# Changing a minibinder against a Brevundimonas M10 peptidase

The target is a peptidase M10 metallopeptidase domain-containing protein from Brevundimonas.

Target sequence: MQLNKSVSTVCRSALLALCSCLAATPALAQTPPMDRKWATPSAHVFIHVDMPPACDAATQRAIDTWNAQGSRWTYGWTSQNYQTDRQAYVGRVTIAPQRLSPSVPGQATRYPNTGTMMNSAWVGINDQMLYWNGSYYTADGDLQCPTSGGVASNRYSFEYVALHELGHSLGFGHHNDYSCAMSYGTFAGDTRTRPCAAEAAELRRQYGAR

Starting minibinder: MSQEEYAEILKEDILKMNDEQVLKLYSIVQKLKEAKPEDFNEILKEFKEVVGPINPGRDLTGLFITLITLTKASQ

Predicted complex (target, then binder):
């Protein structure tokens, strides 16, 4: 018996069996947790003036995506919704550059920080992943603000990070379905731009169907 | 593209792999079993090196997400 072929044959069979299990396992559609909730199904999004303007369109797409899930939840944003101070406000979600740990592209802080209700959020975008030119931030860092589908294989999608943190900002926690927007973590070349069906269903359950 | 479609693509690619590529992909799966999200970028580099040559125009990110899903579900 030749050992060099028997090991690879076993490994190939195991890999093929692994790939055949997906269709038989409905457990992949884990119910996403919503561990915080707004009293009313809406918030206004403000973009801090230190955010690169090149990322405004990606922010709008992330907002539109959450608004398009058939739920009553509504993020509002217009070109007048810019913020110059660094205060969180009731009824508002602010997106701003923030110094975070090097491994963290974005972070949502939800207020109040205790209990099961929220009325405000602060979305920090890691300023180490934006490009500082000496005067202001641009979209030329590790986070890219693509128009669509075009994140470089060695760069991170700002649109996905914004989508994910806006998911936290309306009440979602994390779950382990890596096909979904609210899974743990992101990686270079990650092209996710939409919540999964389970997340959309939970949004409708929590805030009402439209 | 659905995860079922990506899983079928993974099967096709595995069938095209030589013995060395199969063993490297198997090693990647073992790493994913214990991986935390902060490990994914390094494992993705390894995945791209093994799978990229099979079909260079393929959506390697969608394939990788599917592999993570399958690996975590198998535990």
């Amino acid at each position: 018996m030749q050992l060099n072929k028997s090991v690879s044959t076993v490994c190939r069979s195991a890999l093929l069996a692994l790939c055949s299990c997906l269709a038989a396992t409905p457990a992949l559609a884990q119910t996403p947790p919503m561990d915080r909730k707004w009293a009313t199904p809406s918030a206004h999004v403000f973009i801090h003036v230190d955010m690169p303007p090149a990322c405004d369109a990606a922010t709008q797409r992330a907002i539109d995506t959450w608004n398009a899930q058939g739920s009553r939840w509504t993020y509002g944003w217009t070109s007048q919704n810019y913020q110059t101070d660094r205060q969180a406000y009731v009824g508002r979600v602010t997106i701003a550059p923030q110094r975070l740990s090097p491994s963290v592209p974005g972070q949502a802080t939800r207020y109040p920080n205790t209990g099961t209700m929220m009325n405000s959020a602060w979305v920090g975008i890691n300023d180490q992943m934006l490009y500082w030119n000496g005067s202001y931030y641009t979209a030329d860092g590790d986070l890219q603000c693509p128009t669509s589908g075009g994140v470089a294989s060695n760069r991170y999608s700002f649109e996905y990070v914004a989508l994910h943190e806006l998911g936290h900002s309306l009440g979602f926690g994390h779950h382990n379905d890596y096909s979904c927007a609210m899974s743990y973590g992101t990686f270079a070349g990650d092209t996710r731009t939409r919540p999964c069906a389970a997340e959309a269903a939970e949004l409708r359950r929590q805030y009402g169907a439209r | 593209m659905s995860q079922e479609e990506y899983a079928e693509i993974l099967k096709e690619d595995i069938l095209k792999m030589n013995d060395e590529q199969v063993l490297k992909l198997y090693s990647i799966v073992q790493k994913l079993k214990e991986a935390k999200p902060e490990d994914f970028n390094e494992i993705l580099k390894e995945f791209k090196e093994v799978v990229g040559p099979i079909n260079p125009g393929r959506d390697l990110t969608g394939l990788f997400i599917t592999l993570i899903t399958l690996t975590k579900a198998s535990q």

Every verdict on binding here, like every structure, comes from prediction rather than measurement.

## Ile65Phe + Thr71Met

Ile65Phe + Thr71Met is a predicted loss for binding. In the binder's fourth helix, Ile65 rests against target Tyr178 and Phe187, while Thr71 grazes target Leu18. The bulkier replacements may crowd these surfaces, but the mutant cannot be placed reliably, so neither change can be singled out. The starting design remains the incumbent.

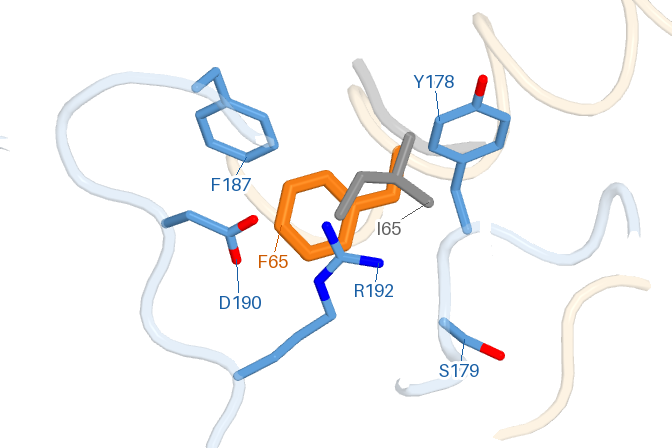
Ile65Phe near target Tyr178 and Phe187, with the old side chain gray, the new one orange and target residues blue. Dashes in these pictures mark polar contacts in a single prediction; the description keeps to bonds found in a majority of the models.

## Met17Asp + Leu25Ala

Met17Asp + Leu25Ala seems to diminish predicted affinity sharply. Binder Met17, in a loop, hydrogen-bonds through its backbone to target Arg12, and Leu25 in helix 2 covers target Leu15. Alanine would remove hydrophobic contact and aspartate might unsettle the loop, though without a trustworthy pose both explanations are guesses.

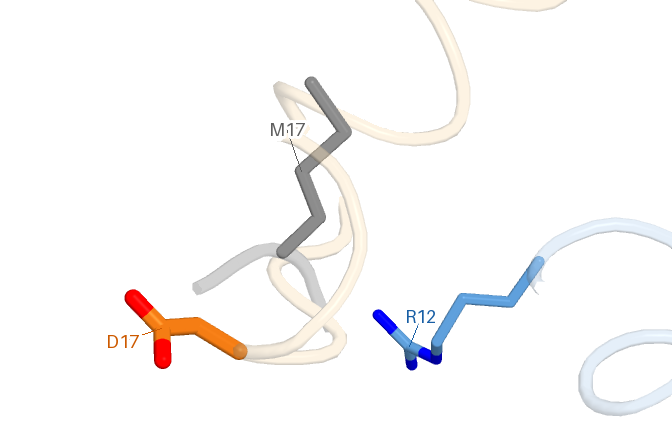
Met17Asp beside target Arg12, with the mutant laid onto the earlier design's pose.

## Thr69Asn

The model says Thr69Asn strengthens the interface with the target. Threonine at this helix 4 position only brushes its target neighbours. Asparagine hydrogen-bonds to target Asp177 and the Tyr178 backbone, and lies against that tyrosine. Its amide apparently reaches polar partners that the shorter hydroxyl group misses. This mutant becomes the incumbent.

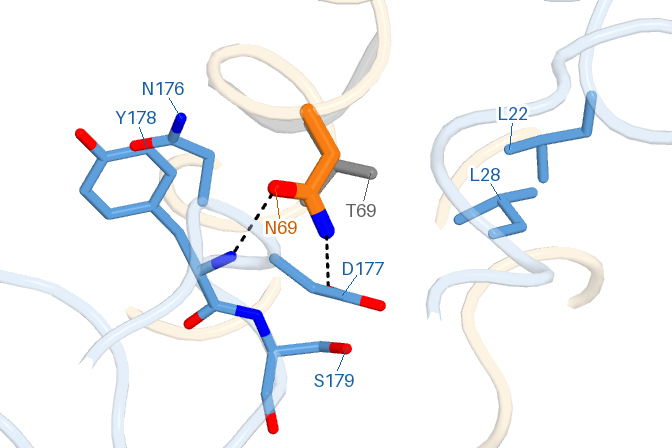
Thr69Asn with target Asp177, Tyr178 and Ser179.

## Asn69Thr + Leu70Met

Asn69Thr + Leu70Met greatly weakens computed binding. Reverting binder position 69 gives up the hydrogen bonds to target Asp177 and Tyr178. Next door, Met70 meets the same target residues as leucine did: Leu18, Cys19 and Leu22. The reversion probably explains part of the drop; the flexible methionine may add to it, but is not tested alone.

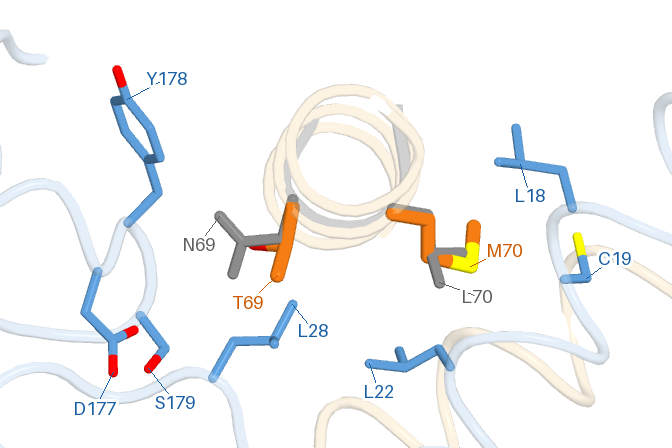
Asn69Thr + Leu70Met among target Leu18, Cys19, Leu22, Asp177 and Tyr178.

## Phe40Tyr + Asn69Trp

Phe40Tyr + Asn69Trp is a large loss for predicted binding. In binder helix 3, the ring at position 40 moves from target Tyr178 to Phe187. Trp69 spreads across target Leu22 and Asn176 through Tyr178, bonding to the Asn176 backbone but forfeiting asparagine's hydrogen bonds. Broader coverage may be a poor substitute for those bonds, although either change could be responsible.

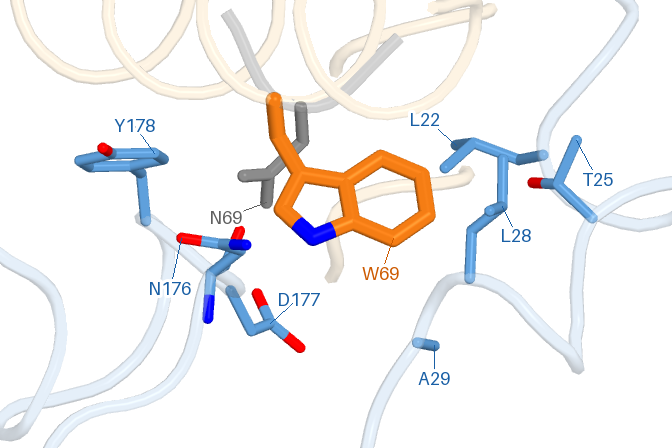
Asn69Trp against target Leu22, Asn176, Asp177 and Tyr178.

## Ala7Leu + Leu23His

Ala7Leu + Leu23His appears to lower modelled affinity. In binder helix 1, Leu7 makes fuller contact with target Cys19, while binder Leu10 loses it. In helix 2, His23 keeps target Val7 and Ser8 but lets go of Cys11; it hydrogen-bonds to Ser8 as binder Asp19 stops doing so. The new contacts seem merely to displace existing ones.

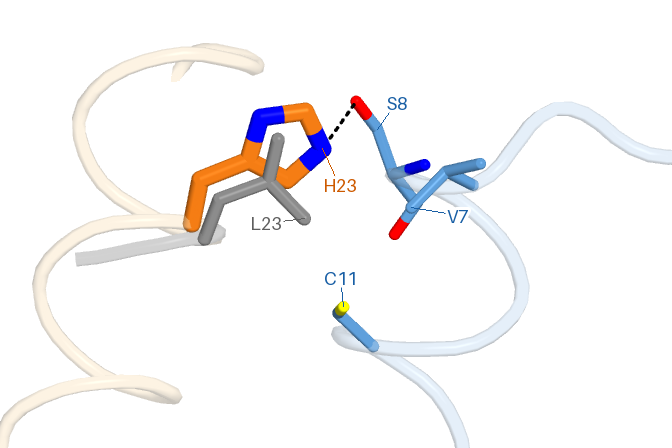
Leu23His beside target Val7, Ser8 and Cys11.

## Gln3Met

According to the model, Gln3Met weakens the interface. Near the start of binder helix 1, glutamine touches target Leu22 and Ser179. Methionine keeps Leu22 and trades Ser179 for Leu28. In this background, the added hydrophobic contact apparently fails to repay losing touch with the target loop.

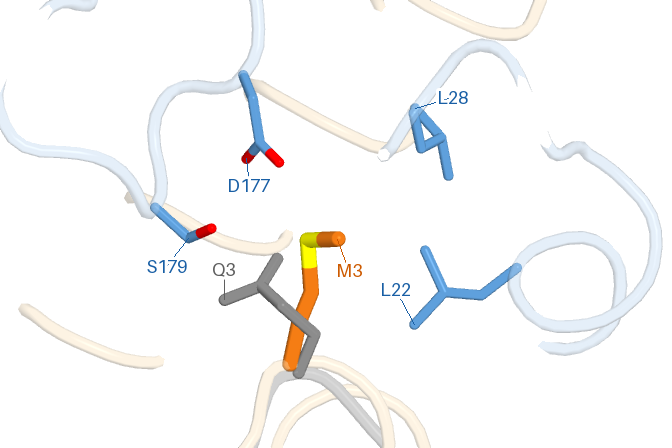
Gln3Met with target Leu22, Leu28 and Ser179.

## Leu23Glu

Leu23Glu has essentially no effect on predicted binding. Like histidine, glutamate stays against target Val7 and Ser8 and loses Cys11, this time bonding to the Ser8 backbone. This binder position can evidently accept a polar side chain, perhaps because the bond offsets lost packing. The incumbent keeps leucine.

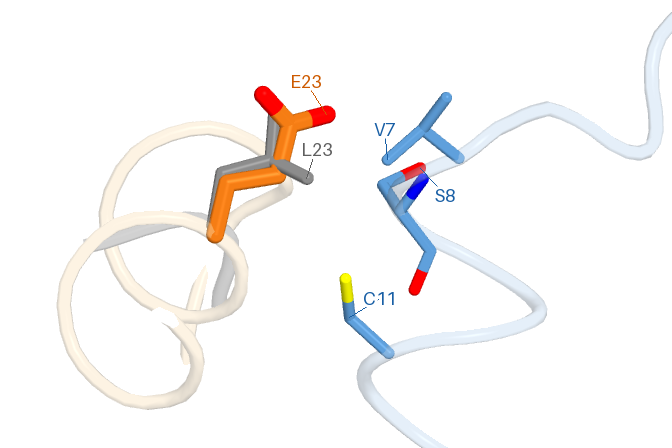
Leu23Glu next to target Val7, Ser8 and Cys11.

## Asp59Val

Asp59Val is computed to be a loss for binding. Neither residue in this binder loop holds a steady contact with the target, so the contacts do not explain the result. Aspartate often stabilizes turns and helix starts, a role valine would fill poorly.

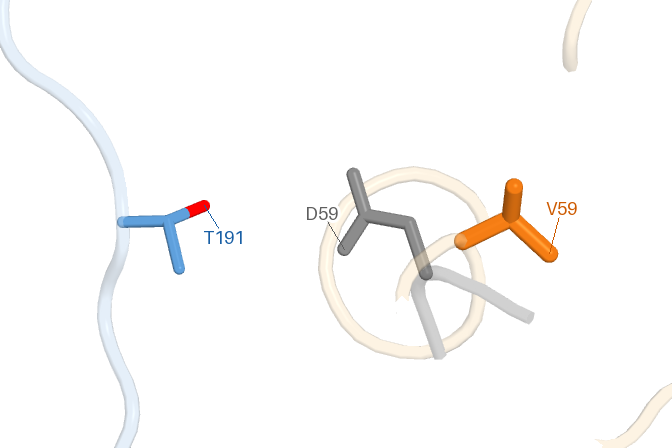
Asp59Val near target Thr191.

## Gly57Ser + Asn69Thr

Gly57Ser + Asn69Thr seems to reduce expected affinity. Binder loop position 57 has no lasting target contact before or after. Thr69 again only skims the target's Asp177 and Tyr178, where asparagine was hydrogen-bonded. That could account for the loss, leaving the serine's contribution unknown.

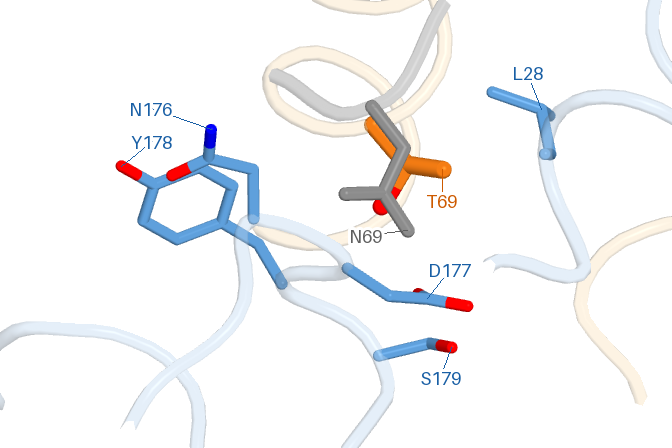
Asn69Thr alongside target Asp177, Tyr178 and Ser179.

## Asn69Ile

The model has Asn69Ile weakening the interface severely. Isoleucine leans on target Tyr178 and Ser179, but its side chain cannot hydrogen-bond, and binder Ile65 loses its hold on Tyr178. Together with the threonine and tryptophan mutants, this suggests that the site rewards a well-placed amide more than hydrophobic bulk.

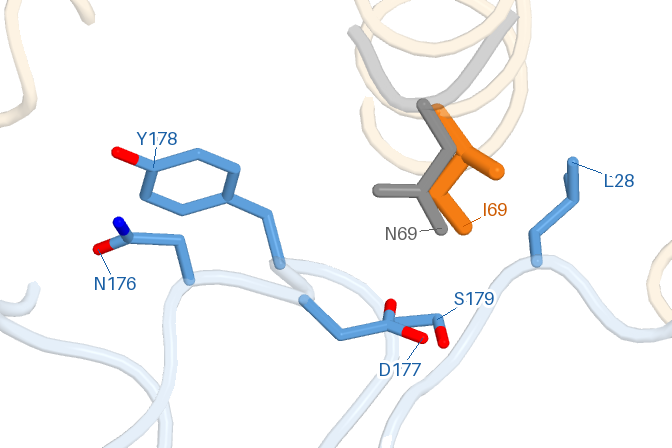
Asn69Ile facing target Asp177, Tyr178 and Ser179.

## Gln3Met + Ala73Trp

Gln3Met + Ala73Trp improves predicted binding. Binder Met3 retains target Leu22 and loses Ser179. Near the end of helix 4, where alanine touched target Thr25, Trp73 reaches across to lie on Asp177 and hydrogen-bond to the Asn176 backbone. Since Gln3Met alone was unfavorable, the gain most likely comes from the indole, with its broad face and NH donor. Both changes enter the incumbent.

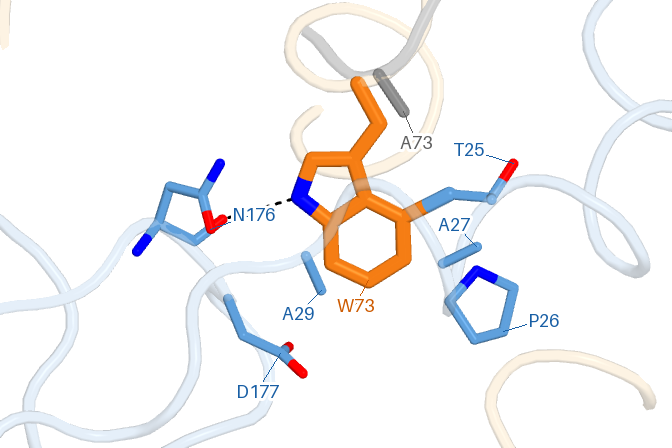
Ala73Trp with target Thr25, Asn176 and Asp177.

## Trp73Lys

Trp73Lys is a heavy loss for modelled binding. The binder's lysine forms a salt bridge with target Asp177 and contacts Leu28, but the bond to the Asn176 backbone disappears. A flexible, probably solvated charge pair seems to be worth less here than a rigid ring that both packs and donates a hydrogen bond.

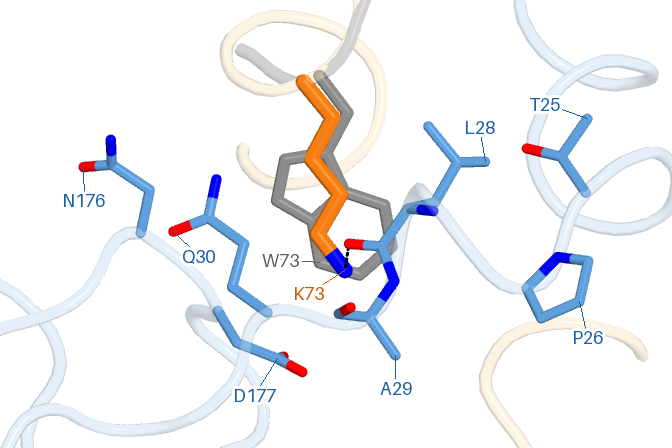
Trp73Lys among target Leu28, Asn176 and Asp177.

## Pro37Thr + Lys72Met

Pro37Thr + Lys72Met appears to cut predicted affinity substantially. Pro37 in binder helix 3 sits on target Tyr184 and Gly185, whereas threonine meets Ala139. In helix 4, position 72 goes from grazing target Tyr178 to contacting Ser103, and binder Thr61 and Phe64 lose contacts with target Gly189 and Phe187. Such different partners suggest that the binder has shifted, through either change or both.

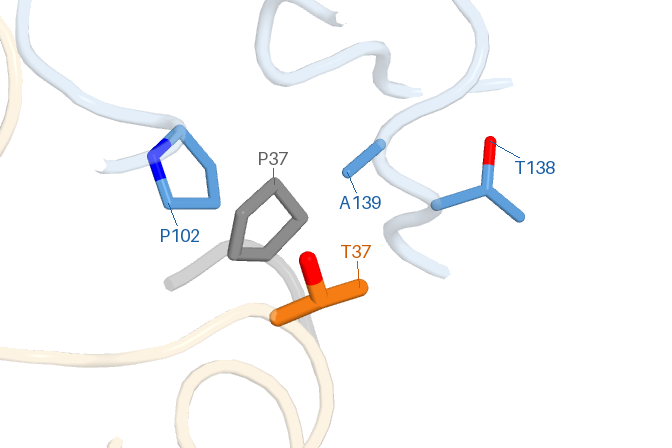
Pro37Thr near target Pro102, Thr138 and Ala139, with the old binder laid onto the new pose.

## Glu4Lys

In the model, Glu4Lys leaves the interface about as strong as before. Either side chain in binder helix 1 rests on target Leu22, presumably through its aliphatic stem, which would explain why reversing the charge matters little. The incumbent keeps glutamate.

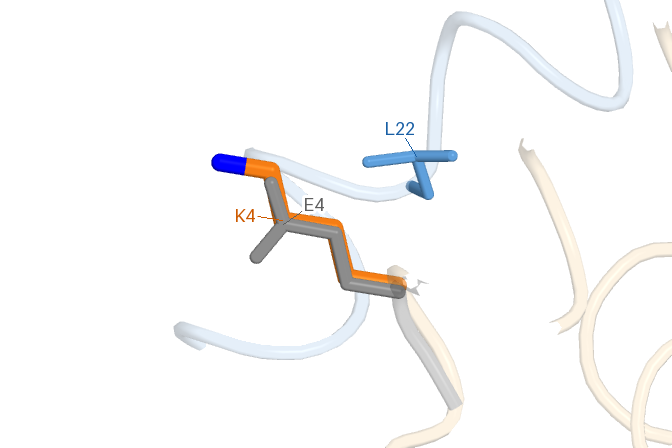
Glu4Lys beside target Leu22.

## Leu44Ile

Leu44Ile improves computed binding. Both isomers in binder helix 3 press against target Phe187, and the differences appear elsewhere. Binder Lys48 gains a hydrogen bond to the target Ser153 backbone, and Thr61 bonds to the backbone and side chain of target Thr191, while Pro37 loses target Gly185. Moving the branch point may subtly reseat the binder around Phe187. The change joins the incumbent.

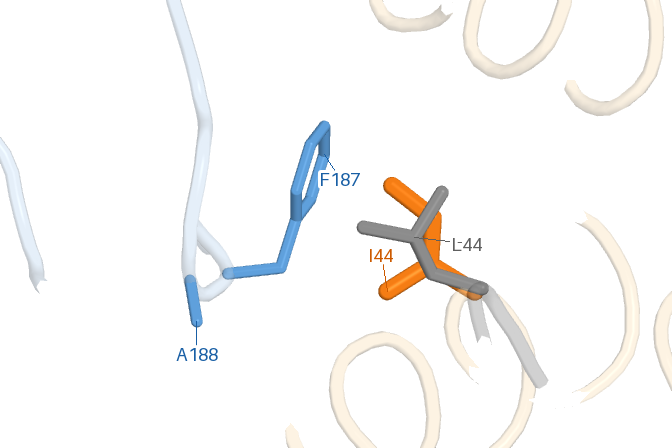
Leu44Ile with target Phe187 and Ala188.

## Leu15Asp

Leu15Asp is a predicted loss for binding. The binder's Leu15, in helix 1, lies against target Leu16. Aspartate makes only glancing contact there and forms no salt bridge with nearby target Arg12; the recently gained bonds from binder Lys48 and Thr61 also vanish. A short carboxylate probably suits this hydrophobic patch poorly, and the incumbent stands.

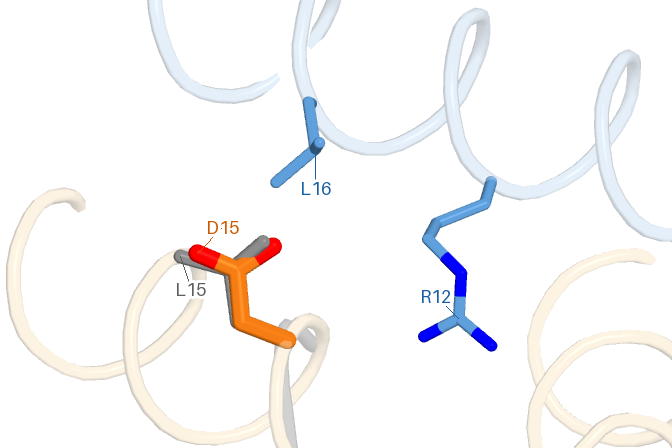
Leu15Asp near target Arg12 and Leu16.

## The resulting design

The best design carries Gln3Met + Leu44Ile + Thr69Asn + Ala73Trp. It is predicted to bind far better than the start, with a confidently modelled interface.

Final sequence: MSMEEYAEILKEDILKMNDEQVLKLYSIVQKLKEAKPEDFNEIIKEFKEVVGPINPGRDLTGLFITLINLTKWSQ

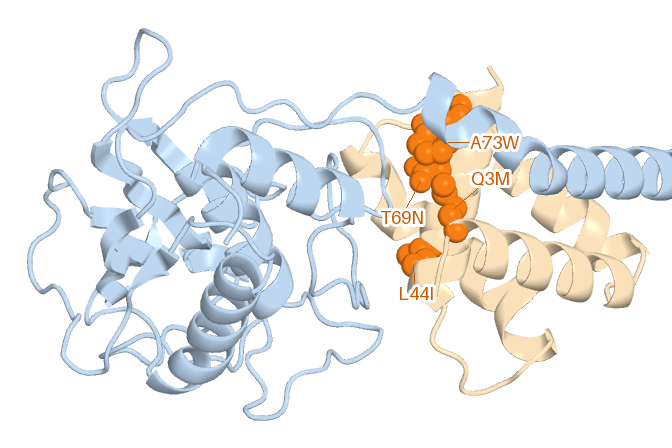
The final complex, with the target pale blue, the binder pale orange and the side chains that differ from the start as orange spheres.

## What this target wants

The predictions favor hydrophobic cover along the target helix from Val7 to Leu22, supplied by binder Leu10, Ile14, Leu15, Val22, Leu25, Tyr26, Val29 and Leu70, with Asp19 pairing with target Arg12. Target Tyr178 and Phe187 form another hydrophobic anchor, met by binder Phe40, Phe64, Ile65, Ile68 and position 44, where isoleucine is preferred to leucine.

The target loop from Asn176 to Tyr178 calls for well-placed hydrogen bonds: the favored binder residues are asparagine at 69 and tryptophan at 73. Binder Asp59 is also worth keeping, and in the final model it joins Thr61 in bonding to target Thr191. There is more freedom at binder positions 4 and 23, which tolerate lysine and glutamate respectively.

The predictions argue against replacing the binder's Asn69 with threonine or a hydrophobe, and against exchanging Leu15 or Trp73 for a charge, even with an opposite charge nearby. Shrinking Leu25, enlarging Ile65 and replacing Pro37 also look risky, though each is seen only alongside another change.